Substitutions in a nanobody against an X-element protein

The target is the nucleic-acid-binding protein from transposon X-element of Eumeta variegata, possibly a single domain: MGVAVDRMRKARGQKVVLSCSSVEDAKKIEERLKIRGADLKVAKPEMRLPTVIIRDVLRVNSDEDIVRSLRTQNRHLSEGLDWDKVRARVCYRRRARNDLECHPVLEVSPELYHRLIKAGFVYVGLQRRPVWDQSPLVQCSRCLGYGHGKRYCKEVSERCAHCGGEHTGITCRARKDGEPPKCVNCTKAGCEDTAHGAFSSECGVRAKWDDMARSKVAYC

The starting binder is a 117-residue nanobody: QVQLVESGGGLVQAGDSLRLSCAASGRTSSLSYMGWFRQAPGKERERVASINLGDGSTDYADSVKGRFTISRDNAKRTLYLQMNTLKPEDTAVYYCAAVSFDLTYYWGQGTQVTVSS

The site centres on the target's loop residue L126, surrounded by the binder's Y33, F37, R47, S50, V99 and Y105. Nearby, the target's L58, V60 and L100 offer more hydrophobic surface. Numbering is sequential along each chain, with no antibody scheme. All structures and effects on binding here are computed, not measured.

1. Problem: Does Y to V at position 105 push predicted affinity up or down? Solution: Down. This CDR3 tyrosine rests on the target's V60 and L126 and hydrogen-bonds to the L126 backbone. With valine, the binder cannot be placed reliably, perhaps for want of the ring's reach and hydroxyl.

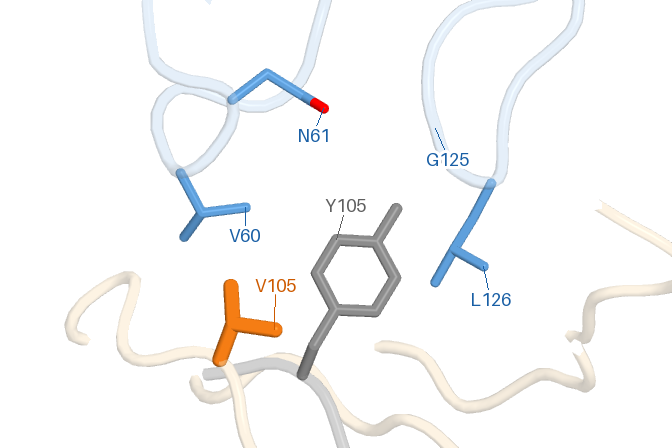
Y to V at position 105, with the old side chain gray, the new one orange and target V60, N61, G125 and L126 blue. The close-ups each come from a single predicted structure, whose polar contacts are dashed; the text counts only contacts that most of the models share.

2. Problem: What does S to G at position 50 do to modelled affinity? Solution: It lowers it. This CDR2 serine touches the target's L126 and hydrogen-bonds to its backbone. Glycine has no side chain for either job, and the binder's position becomes uncertain.

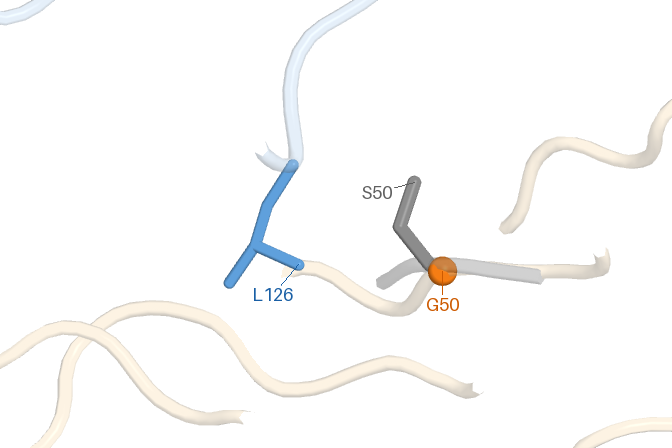
S to G at position 50, beside target L126.

3. Problem: Is V to T at position 99 expected to enhance or reduce affinity? Solution: Neither, so valine stays. This CDR3 side chain trades the target's L126 for V60, while binder Y105 gains a hydrogen bond to target N61. Threonine's valine-like shape may explain the tolerance.

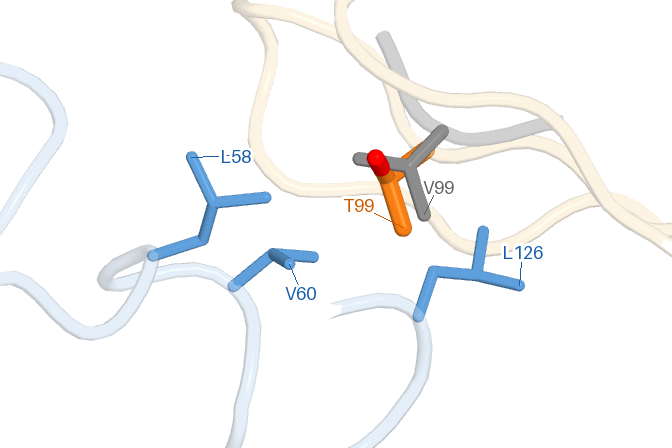
V to T at position 99, with target L58, V60 and L126.

4. Problem: How does A to T at position 97 affect complex formation? Solution: It is predicted to favour it, and T97 is kept. At the base of CDR3, alanine only grazes the target's L126, whereas threonine sits against it, probably filling a gap. Binder Y105 loses its L126 contact but gains a hydrogen bond to target N61.

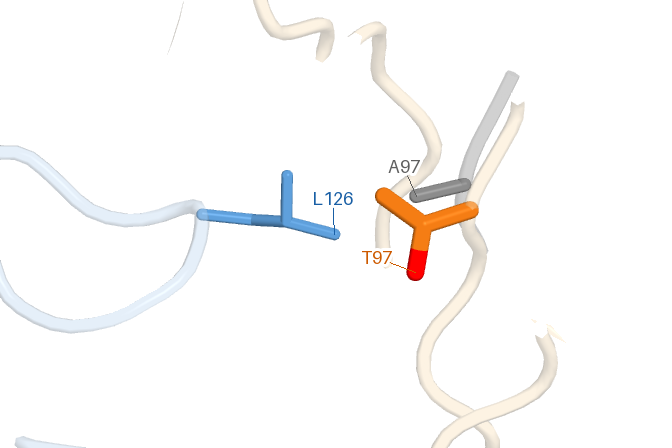
A to T at position 97, beside target L126.

5. Problem: Do Y to N at position 33 and A to S at position 98 move predicted affinity up or down? Solution: Far down. Y33 in CDR1 covers the target's L58, L126 and Q127, while A98 in CDR3 hardly reaches L126. The variant has no dependable binding arrangement. Losing the ring is a plausible cause, though the substitutions are not tested separately.

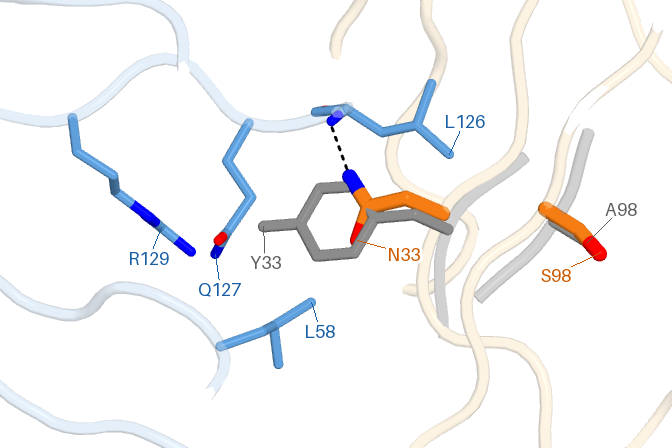
Y to N at position 33 and A to S at position 98, with target L58, L126, Q127 and R129.

6. Problem: What does Y to I at position 105 do to computed affinity? Solution: It lowers it sharply. In the best design so far, this tyrosine touches the target's V60 and hydrogen-bonds to N61. Isoleucine leaves the complex poorly defined, suggesting that hydrophobicity alone is not enough here.

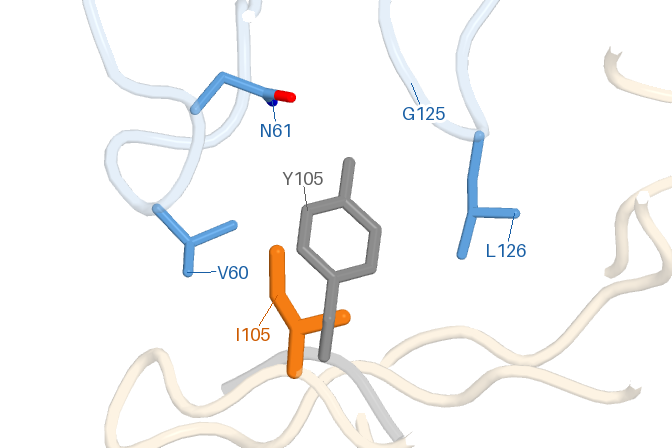
Y to I at position 105, with target V60, N61, G125 and L126.

7. Problem: Are A to F at position 98 and L to W at position 103 expected to enhance or reduce affinity? Solution: They are expected to reduce it greatly. In CDR3, A98 skims the target's L126, and L103 lies against the target's R59, V60 and L100. No reliable placement emerges for the variant. Either large ring might crowd the interface or distort the loop.

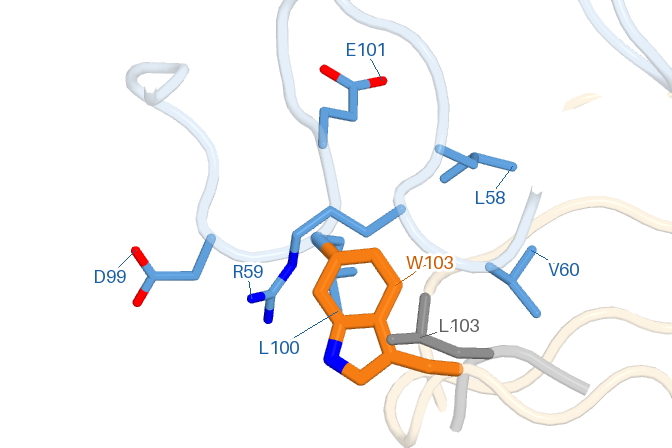
L to W at position 103, with target residues including R59, V60 and L100.

8. Problem: What is the outcome of S to Y at position 32 for complex formation? Solution: It is predicted to be favoured, and Y32 is carried forward. Serine in CDR1 scarcely meets the target's L58. Tyrosine lies against the target's L58 and L100 and hydrogen-bonds to N98, so its ring and polar tip seem to suit this mixed surface.

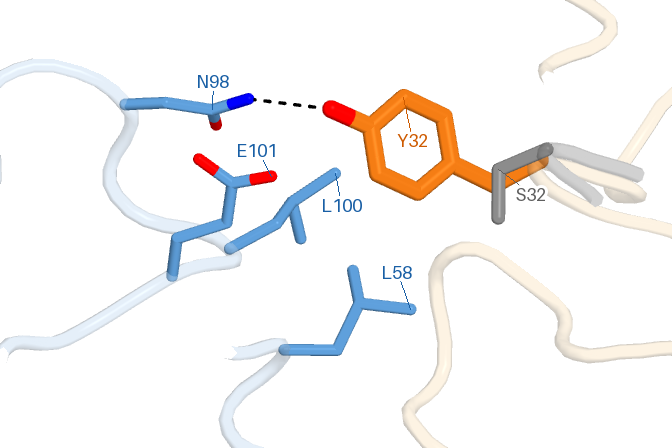
S to Y at position 32, with target L58, N98, L100 and E101.

9. Problem: Do Y to H at position 33, S to Y at position 50 and V to I at position 99 push predicted affinity up or down? Solution: Down. Histidine keeps the target's L58 but loses L126, Q127 and a hydrogen bond to R129. Binder Y50 touches target L126 without serine's backbone hydrogen bond, although binder R47 gains one there. Isoleucine adds target L126 to valine's V60 contact. Elsewhere, binder Y32 loses its bond to target N98, and binder D59 leaves target R128. The losses apparently outweigh the gains, but no single substitution can be blamed.

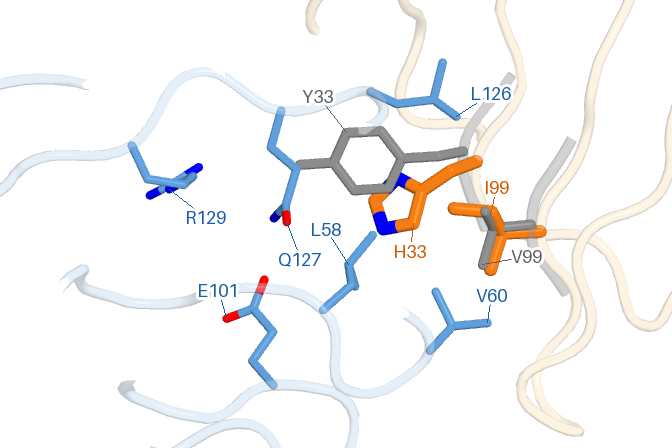
Y to H at position 33 and V to I at position 99, with target residues including L58, V60, L126 and R129.

10. Problem: What do G to V at position 35 and V to F at position 99 do to modelled affinity? Solution: They lower it steeply. G35 in CDR1 just brushes the target's L126, and binder V99 rests on target V60. With both enlarged, the binder has no convincing fit, possibly because one or both positions lack room.

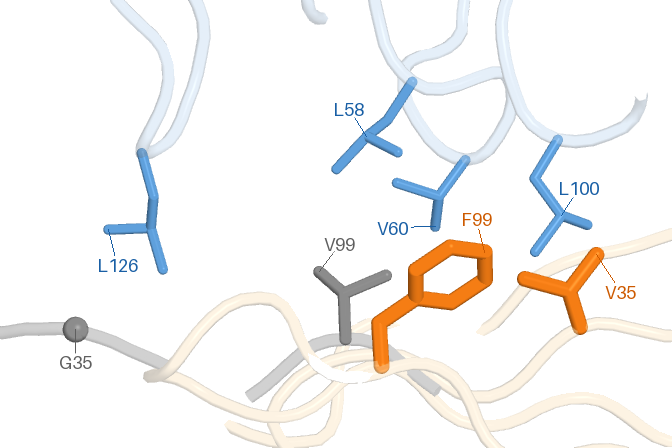
G to V at position 35 and V to F at position 99, with target L58, V60, L100 and L126.

11. Problem: Are M to Q at position 34 and F to I at position 101 expected to enhance or reduce affinity? Solution: They are expected to enhance it, and both are kept. Position 34 in CDR1 stays at the fringe of the target's L126, and isoleucine in CDR3 meets the target's L100 as phenylalanine does. The contacts do not explain the gain.

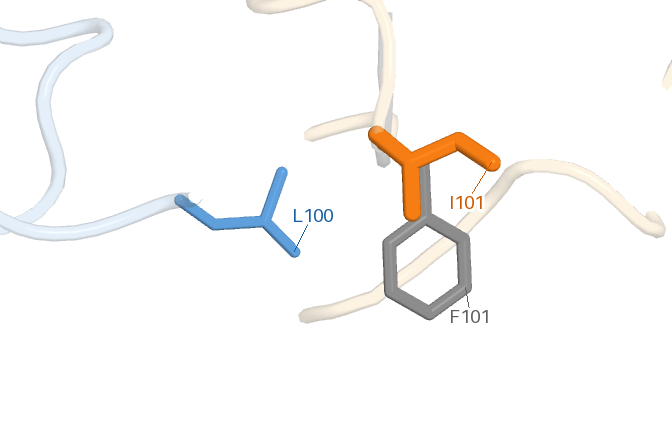
F to I at position 101, beside target L100.

12. Problem: How does Y to S at position 32 affect complex formation? Solution: It is predicted to disfavour it, so tyrosine stays. Serine makes no lasting contact, giving up the target's L58 and L100 and the hydrogen bond to N98. This agrees with variant 8.

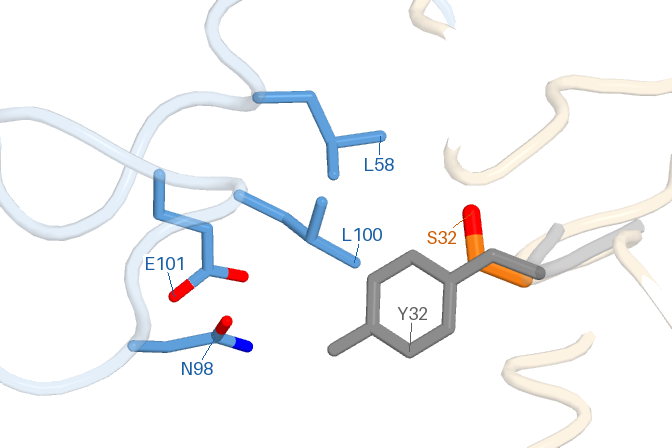
Y to S at position 32, with target L58, N98, L100 and E101.

13. Problem: Do L to F at position 31, G to S at position 54 and S to G at position 100 send predicted affinity up or down? Solution: Up, and all three are carried forward. These positions, one in each CDR, make no consistent target contact before or after. Binder Y32, however, gains packing and a hydrogen bond with target E101. An indirect change in loop shape is plausible, though its source is unresolved.

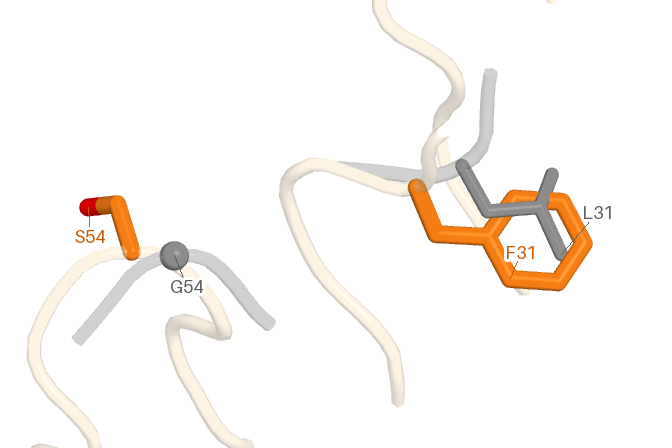
L to F at position 31 and G to S at position 54, with no target residue near enough to draw.

14. Problem: What does I to R at position 101 do to computed affinity? Solution: It leaves it about the same, and isoleucine stays. Both side chains touch the target's L100, with arginine's hydrocarbon stem presumably standing in for isoleucine.

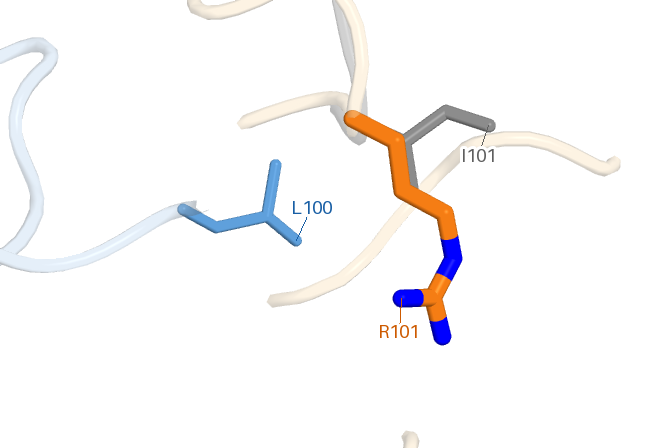
I to R at position 101, beside target L100.

15. Problem: Are Y to K at position 33 and L to I at position 103 expected to enhance or reduce affinity? Solution: A large reduction is expected. Binder Y33 spans the target's L58, L126 and Q127 and hydrogen-bonds to R129, while binder L103 meets the target's R59, V60 and L100. The variant cannot be positioned with confidence. Replacing a ring with a positive charge near R129 may be costly, but isoleucine's different branching could also matter.

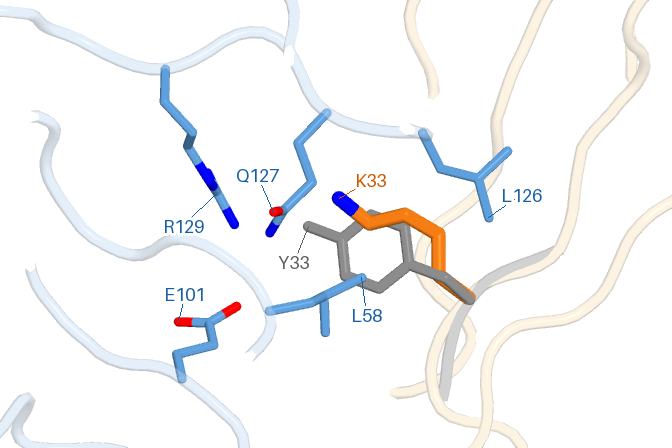
Y to K at position 33, overlaid on the earlier design's pose, with target L58, E101, L126, Q127 and R129.

16. Problem: What do D to N at position 59 and Y to D at position 105 mean for complex formation? Solution: It is predicted to be strongly disfavoured. D59 in CDR2 lies against the target's R128, and asparagine removes its complementary charge. Aspartate at 105 is probably too short and polar to replace tyrosine's packing on the target's V60 and L126 and its bond to N61. The new geometry is uncertain, and the two effects cannot be separated.

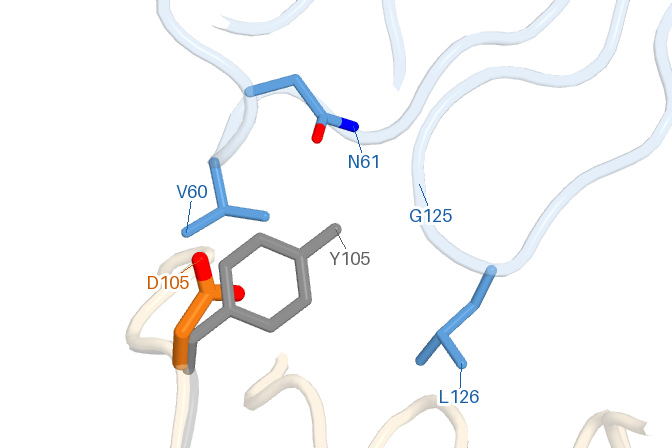
Y to D at position 105, overlaid on the earlier design's pose, with target V60, N61, G125 and L126.

17. Problem: Does V to N at position 99 push predicted affinity up or down? Solution: Down. Valine now touches the target's L58 and V60, while asparagine keeps only V60. Since threonine is tolerated in variant 3, asparagine's different shape and greater polarity may be the trouble.

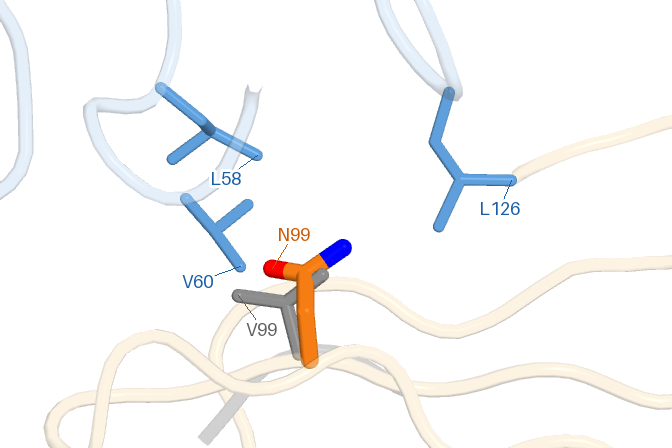
V to N at position 99, with target L58, V60 and L126.

The best design overall is variant 13: QVQLVESGGGLVQAGDSLRLSCAASGRTSSFYYQGWFRQAPGKERERVASINLSDGSTDYADSVKGRFTISRDNAKRTLYLQMNTLKPEDTAVYYCTAVGIDLTYYWGQGTQVTVSS

It differs from the start by F31, Y32, Q34, S54, T97, G100 and I101. It is predicted to bind far better, with moderate confidence in the modelled interface.

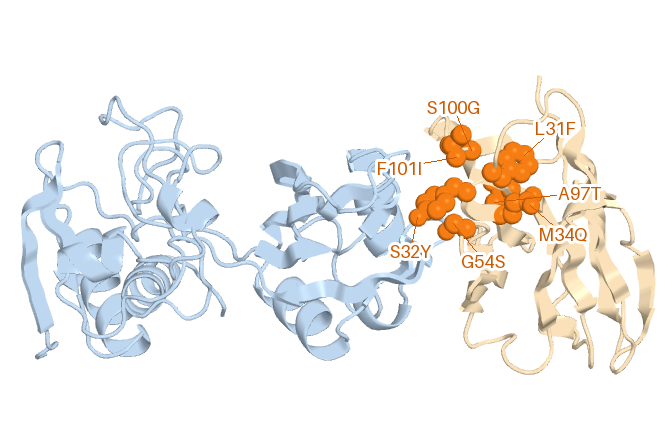
The final complex, with the target pale blue, the binder pale orange and side chains that differ from the start as orange spheres.

For this target, the predictions favour a binder that encloses its L126 and covers its neighbouring L58, V60 and L100. On the binder, that means tyrosines at 32, 33 and 105, each combining hydrophobic packing with hydrogen bonding, and small hydroxyl-bearing residues at 50 and 97. Position 99 suits a compact branched side chain, 103 keeps its leucine, and 101 accepts isoleucine or arginine. The framework's F37 and R47 complete the enclosure, though neither is varied.

The predictions argue against shrinking binder positions 32, 50 or 105, or placing asparagine at 99. Replacing Y33 or L103, neutralising D59, or adding bulk at 35, 98 or 99 also looks unfavourable, although that evidence comes only from combined substitutions.